# Side-chain swaps in a minibinder against a DUF3630 protein

A tryptophan on a β-strand marked one end of the binding site on this target, a DUF3630 domain-containing protein from Gammaproteobacteria. Beside that strand ran a helix rich in small residues. All structures and binding effects described here were model predictions, not experimental findings.

Target sequence: MGTYFTSSKFSSCEVGGFVATALIHDLRVNNFTFTNFPEVDIQWDDYNFHITLKAHGASSSTFSLNYATVKSEVSLFREKKEVSKETFEIIQKHAAELEGAVSKT

Starting binder, 85 residues: EFDYLEKSGKKRATAHIPQDKDGDLYVIMYDRKTKEVSAMRLNEDDLKLKVKIESETDKEVKVKVIVKDKDDNVIDEEYFTIKLN

Predicted complex (target, then binder):
């Protein structure tokens, strides 16, 4: 078992959770054309999470959220199942980039 | 505090977000190196999930998700196929 599930820490599943929440809203509002929900590739170091969206053999560019931002987003997700405006806009831009990349394959 | 973020240089995970026939979304994390799997159901606070690998090939993993209420009663079972690579 990885350390993702310690009671005092957030898990990578929760990072995937708030990203998925932002993607759901974008798909419902913008008539997103993916036939399958994008995968969320999450890499991290001491300071940042690096997130790439993937679908149908294509990828978005990678965006970074610092550790403090991710902790705040996980807390918001746990409490309200919401994503902040700033983080939502970043995710939406990369989802749109992915849609464009998928259309070209 | 950073145990889960700093250990061994294995600082990667991929979230798969499948949907069941009722429209409910799940987040499933699968670590190909450790064969560990975890899951949550979006927008559900009072449910417990147990996830098991049913089968695995080089190209896909089939997982069973057992949904329990807070009293440990099984209320649903879902099956998902996660494509690898």
């Amino acid at each position: 078992m990885g350390t993702y599930f310690t009671s005092s820490k957030f898990s990578s599943c929760e990072v995937g959770g708030f990203v998925a929440t932002a993607l759901i809203h974008d798909l419902r509002v913008n008539n997103f054309t993916f036939t399958n929900f994008p995968e969320v590739d999450i890499q991290w170091d001491d300071y940042n999470f690096h997130i790439t969206l993937k679908a149908h053999g294509a990828s978005s560019s990678t965006f970074s959220l610092n550790y403090a931002t991710v902790k705040s987003e996980v807390s918001l997700f746990r409490e309200k199942k919401e994503v902040s405006k700033e983080t939502f806009e970043i995710i939406q831009k990369h989802a749109a980039e992915l849609e464009g990349a998928v259309s070209k394959t | 505090e950073f145990d889960y973020l700093e250990k061994s240089g294995k600082k990667r995970a991929t979230a798969h977000i499948p949907q069941d026939k009722d429209g409910d979304l799940y987040v499933i994390m699968y670590d190909r190196k450790t064969k560990e799997v975890s899951a949550m159901r979006l927008n559900e606070d009072d449910l417990k999930l147990k996830v098991k690998i049913e089968s695995e090939t080089d190209k896909e993993v089939k997982v069973k998700v057992i949904v329990k209420d807070k009293d440990d009663n099984v209320i649903d079972e879902e099956y998902f196929t996660i494509k690898l690579n």

The binder's first strand paired with the target's, through backbone hydrogen bonds from binder K11, A13 and A15 to target W44, I42 and V40. Binder I17, L25, V27, M29, M40 and L42 covered the target helix and nearby F37 and F77. Each variant was made from, and compared with, the best design at that point, called the template.

## K68Y

With K68Y introduced, the binder's predicted affinity for the target rose. Neither lysine nor tyrosine at this fifth-strand position touched the target consistently, so the contacts did not explain the gain. The swap entered the template.

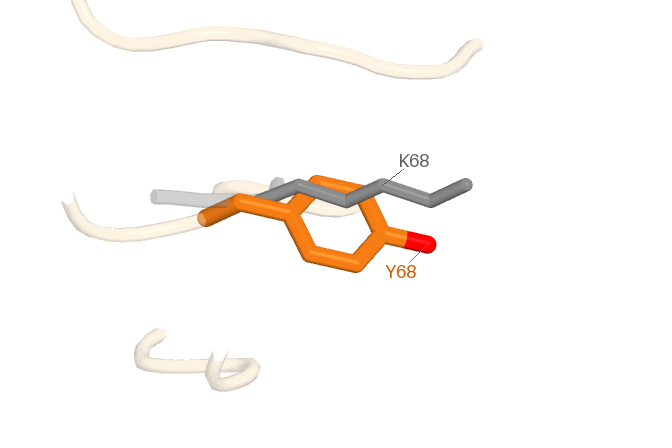
K68Y is shown with no target residue close enough to draw; in the close-ups, old side chains are gray, new ones orange and target residues blue. Throughout, dashed lines are the polar contacts of just the one model drawn; the description keeps to bonds found in a majority of the models.

## L42Y

The L42Y variant, set against the template, was a weaker binder in the model. On the binder's third strand, leucine had rested against target G17 and F77. Tyrosine kept F77, reached target T21, I24 and K81, and hydrogen-bonded to T21. Meanwhile, binder R12 lost target Q43, and binder T14 and H16 lost target E39. The larger ring may have gained its helix contacts at the first strand's expense.

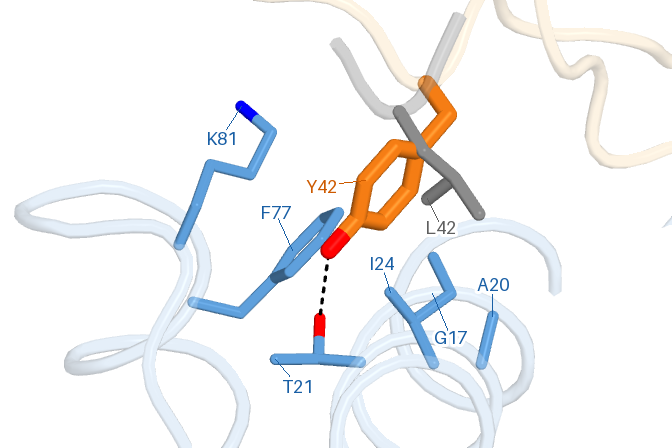
L42Y is shown with target G17, A20, T21, I24, F77 and K81.

## T14I and H16Q

The T14I and H16Q variant was predicted to bind far worse. Both positions, on the binder's first strand, had engaged target E39. Isoleucine only grazed the target, while glutamine hydrogen-bonded to the backbone of target G16 instead. The binder shifted, and its K11 lost the backbone bond to target W44. Disturbed strand pairing was a plausible cause, though neither swap could be blamed individually.

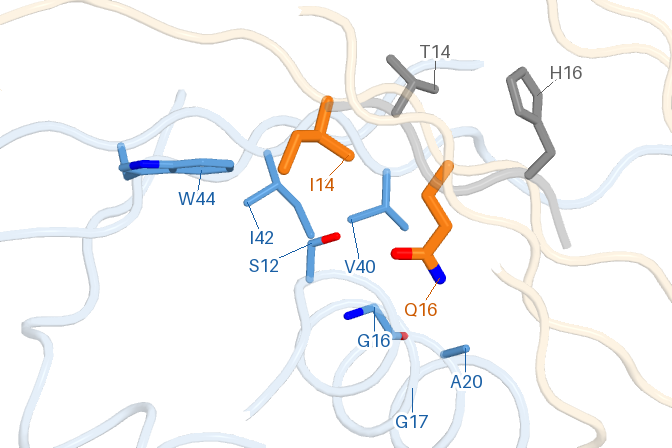
T14I and H16Q are shown with target S12, G16, V40, I42 and W44.

## V27I and L42Y

Computed binding strength for the V27I and L42Y variant was far below the template's. On the binder's second strand, valine had sat against target C13 and G16, whereas isoleucine only brushed the helix. Tyrosine met target T21 and I24 without a hydrogen bond. The pose moved, breaking the bond from binder H16 to target E39, which suggested that the added bulk fitted poorly in this combination.

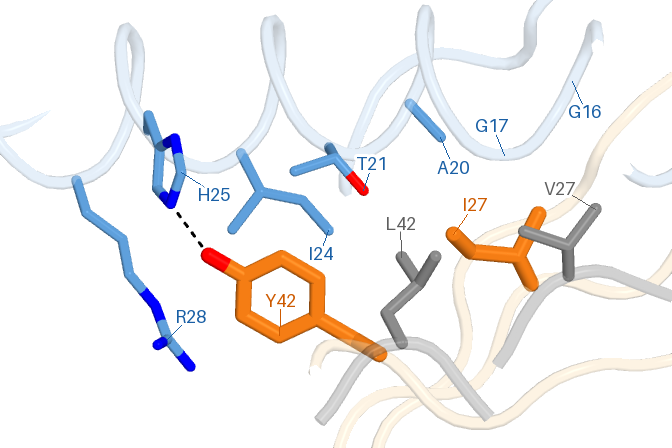
V27I and L42Y are shown with target G16, G17, T21, I24 and H25.

## H16Q and L42Y

With H16Q and L42Y introduced, modelled affinity fell sharply. Glutamine stayed against target E39 but lacked histidine's hydrogen bond. Tyrosine lay along the target helix, hydrogen-bonding to T21 and the G17 backbone, while the binder shifted and its M40 left target E14. A well-connected tyrosine apparently did not make up for the changes around it.

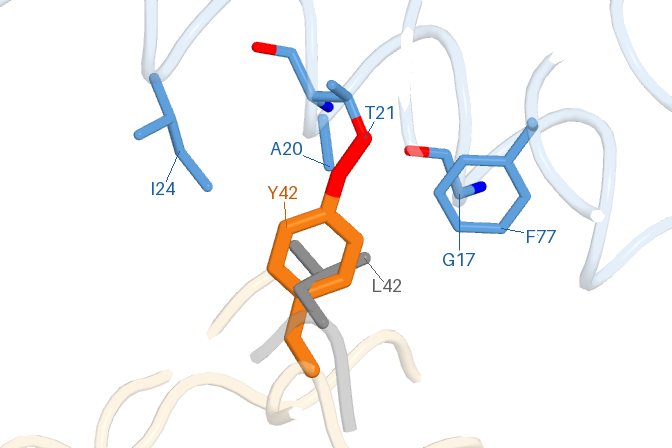
L42Y is shown with target G17, A20, T21, I24 and F77.

## L42Y and E54L

Set against the template, the L42Y and E54L variant was a weaker predicted binder. Tyrosine again gave up target G17, hydrogen-bonded to T21 and reached I24 and K81. Binder position 54, on the fourth strand, had no lasting target contact with either side chain. The result resembled L42Y alone, so E54L seemed to add little.

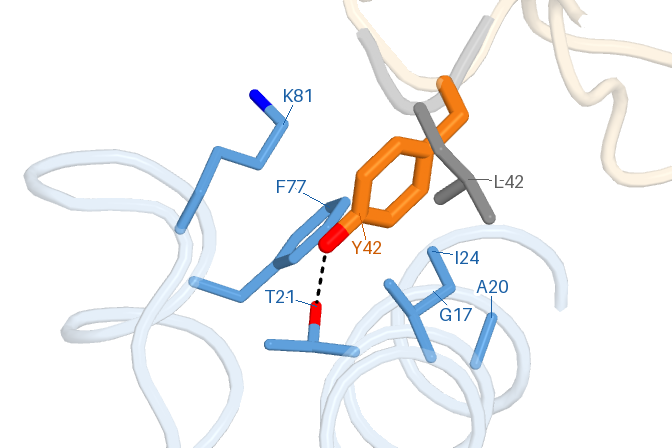
L42Y is shown with target A20, T21, I24, F77 and K81.

## H16Q, V27I, S38M and L42Y

The variant combining H16Q, V27I, S38M and L42Y was predicted to bind better. The binder settled into a different pose. Its I27 moved from valine's place by target C13 and G16 to A20, T21 and I24, and its Y42 advanced along the helix to hydrogen-bond with target H25. On the third strand, methionine reached target M1 and C13, where serine had only skimmed C13. Binder Q16 touched target E39 without histidine's hydrogen bond, but binder T14 gained one to the target V40 backbone, and binder A15 nestled against target G16 and V40.

Three of these swaps had appeared in losing variants. Methionine may have filled space near target C13, supporting a pose that suited the larger residues, but S38M was never tested alone. All four swaps joined the template.

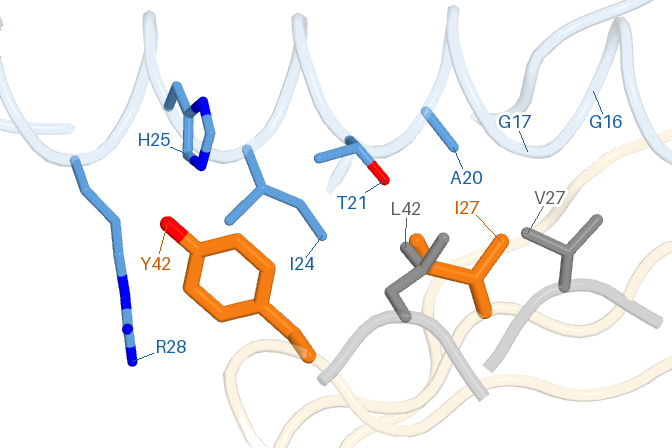
V27I and L42Y are shown with target A20, T21, I24, H25 and R28.

## A15M and N85E

Predicted binding for the A15M and N85E variant was far weaker than for the template. The model could not place this binder reliably. Binder A15 had fitted against target G16 and V40 within the strand pairing, probably leaving little room for methionine. The swap at the binder's C-terminus also put a negative charge near target E39, so either change could have contributed.

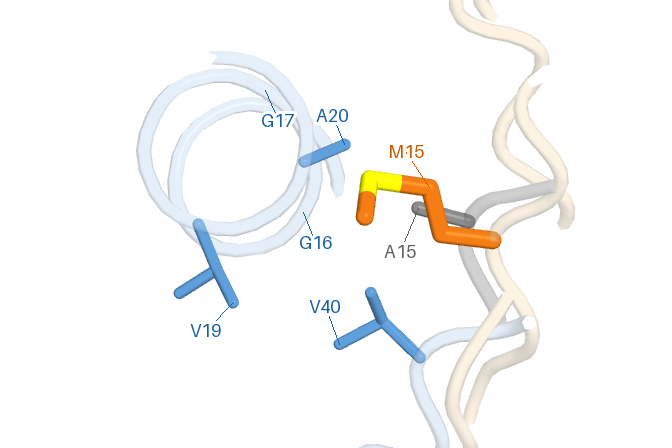
A15M, with the variant laid onto the earlier pose, is shown with target G16, V19, A20 and V40.

## K11L and T14F

With K11L and T14F introduced, computed affinity dropped steeply. Binder K11, in the loop before the first strand, had lain against target W44 and bonded to its backbone, and binder T14 had bonded to the target V40 backbone. Both replacements made only glancing contact. As the pose shifted, binder A13 also lost its backbone bond to target I42, suggesting that the strands had partly peeled apart.

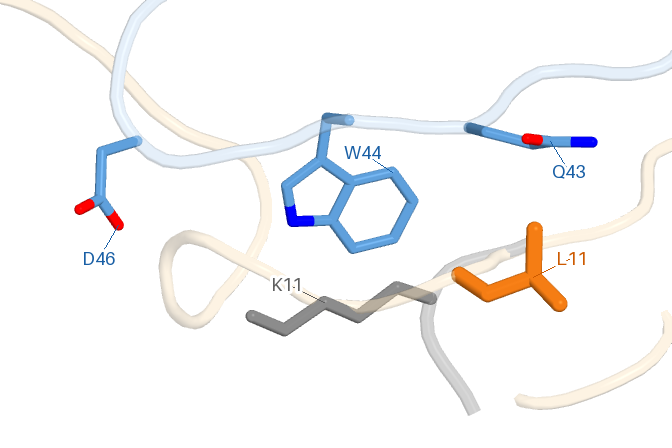
K11L is shown with target Q43, W44 and D46.

## M29F and D45E

The M29F and D45E variant was a much weaker binder than the template in the model. No dependable pose emerged. Binder M29, on the second strand, had covered target C13, G16 and G17, while binder D45, in a loop, had hardly reached target K81. A rigid ring might fit that flat stretch of helix less well than flexible methionine, although the swaps were not separated.

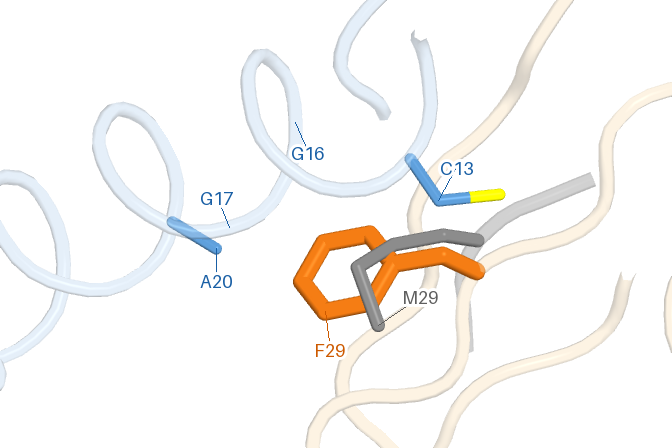
M29F is shown with target C13, G16, G17 and A20.

## A13L and T14L

The A13L and T14L variant was expected to bind worse. Binder L13 kept the backbone bond to target I42 but met S12, C13 and I42 in place of W44. Binder L14 touched target E39 and lacked threonine's bond to the V40 backbone. Binder R12 gained a backbone bond to target I42 but lost its salt bridge to D41. The extra bulk seemed to rearrange the pairing without improving it.

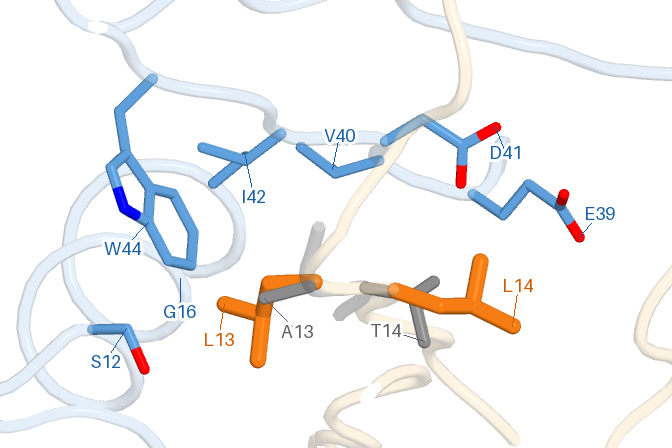
A13L and T14L are shown with target S12, E39, V40, I42 and W44.

## I17Y and D31S

Modelled binding strength for the I17Y and D31S variant was far lower than for the template. Its placement on the target was uncertain. Binder I17 had occupied a hydrophobic patch formed by target A20, I24 and F37, where tyrosine may have been too large. On the second strand, binder D31 had hydrogen-bonded to target T3 and S12, which the shorter serine might not reach.

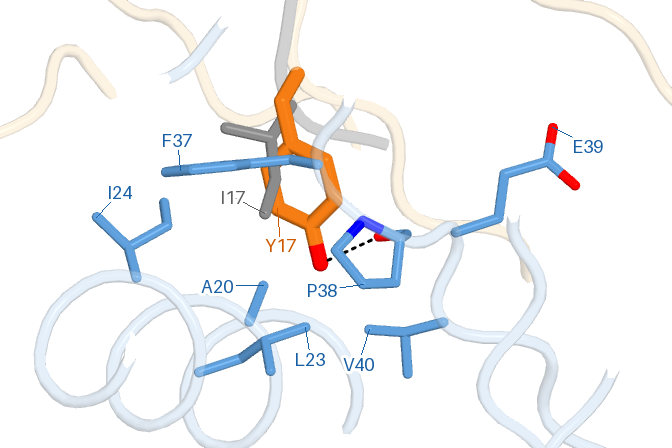
I17Y is shown with target A20, L23, I24, F37 and V40.

## Q16M and E36K

With Q16M and E36K introduced, predicted affinity fell a long way. Binder Q16 had touched target E39, and binder E36, on the third strand, had hydrogen-bonded to the target G2 backbone. The pose changed, and neither replacement kept a regular contact. Losing a polar side chain beside target E39 or reversing the charge at binder position 36 could each have mattered.

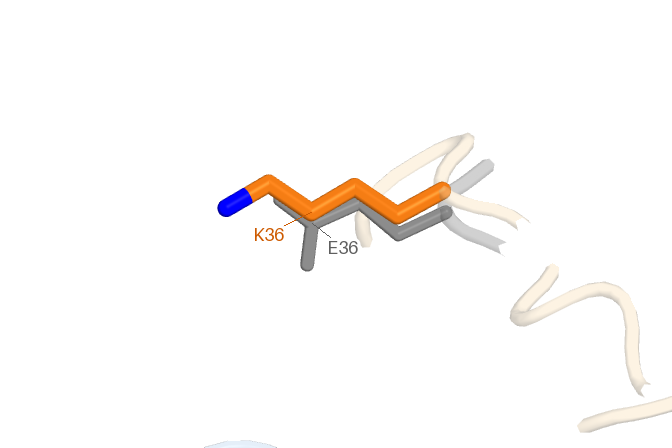
E36K is shown with the old binder laid onto the new pose and no target residue close enough to draw.

## R12N and E36I

Set against the template, the R12N and E36I variant was a roughly equivalent predicted binder. Asparagine gave up arginine's salt bridge to target D41, but also removed a positive charge from beside target K54, and these effects may have offset each other. Isoleucine lost the bond to target G2 and only brushed target S11 and C13. Neither lost interaction appeared essential, and the template was kept.

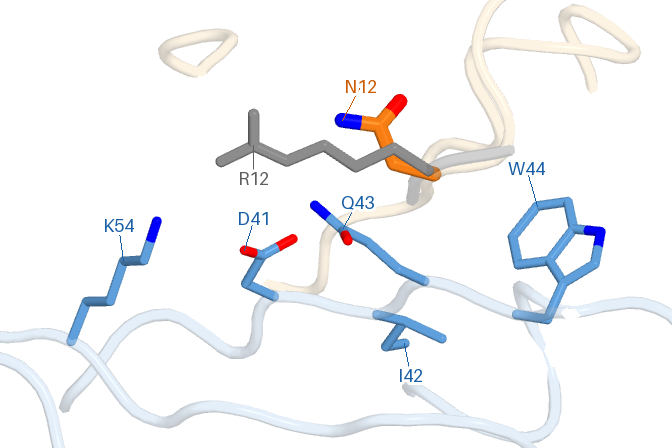
R12N is shown with target D41, Q43, W44 and K54.

## A15T, L25W, M29I and D31H

The variant carrying A15T, L25W, M29I and D31H was computed to bind far worse. The model found no trustworthy arrangement for it. Every swap altered an existing contact: binder A15 with target G16 and V40, binder L25 with target I24 and F37, binder M29 with the target helix, and binder D31 with target T3 and S12. Added branching and bulk probably crowded the interface, but no single cause could be identified.

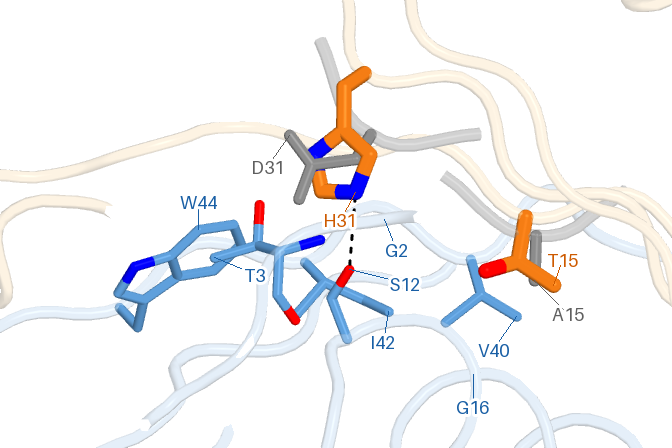
A15T and D31H are shown with target T3, S12, G16 and V40.

## F2H and P18F

Predicted binding strength for the F2H and P18F variant was higher than for the template. Neither the binder's N-terminal loop position nor its first-strand position touched the target steadily, before or after. Elsewhere, binder K11 gained a salt bridge to target D46, and binder Q19 met target F34. Removing proline may have let the strand settle, but that was an untested inference. Both swaps were kept.

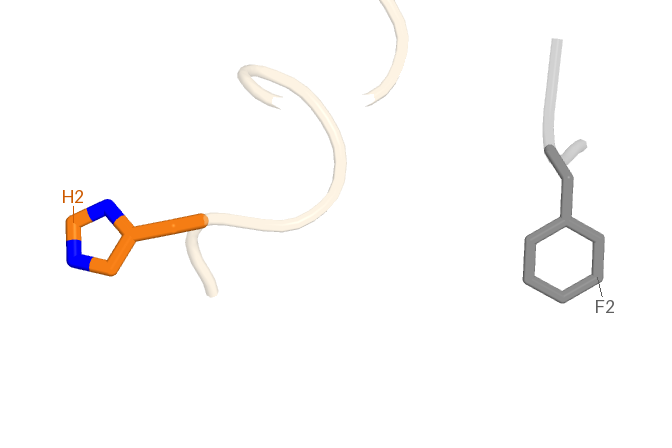
F2H is shown with the old binder laid onto the new pose and no target residue close enough to draw.

## The resulting design and what the target favored

That last variant was the best overall. It carried F2H, H16Q, P18F, V27I, S38M, L42Y and K68Y, had a confidently modelled interface, and was predicted to bind far better than the starting design.

Final binder: EHDYLEKSGKKRATAQIFQDKDGDLYIIMYDRKTKEVMAMRYNEDDLKLKVKIESETDKEVKVKVIVYDKDDNVIDEEYFTIKLN

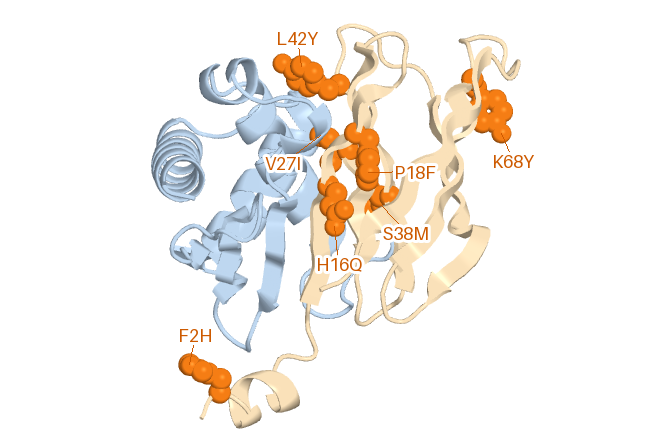
The final complex is shown with the target in pale blue, the binder in pale orange and the side chains that differ from the start as orange spheres.

The predictions favored intact backbone pairing with target V40, I42 and W44. That went with small alanines at binder positions 13 and 15, threonine at 14, a polar residue at 16 beside target E39, and lysine at 11 against target W44 and D46. Binder positions 12 and 36 tolerated at least one joint replacement.

Over the helix, the model favored aliphatic and flexible side chains: binder I17, L25 and I27 around target A20, I24 and F37, binder M29 and M38 around target C13, and binder M40 against target F77. Polar contacts bordered this patch, from binder D31 to target S12 and from binder Y42 to target H25. The tyrosine appeared in an improved variant only alongside Q16, I27 and M38, so those four were best treated as a set.

The predictions argued against larger residues at binder positions 13 to 15 and aromatic rings at 17, 25 or 29, though all were tested together with other swaps. Additional contacts from one side chain were a poor guide when the strand pairing or the surrounding fit suffered.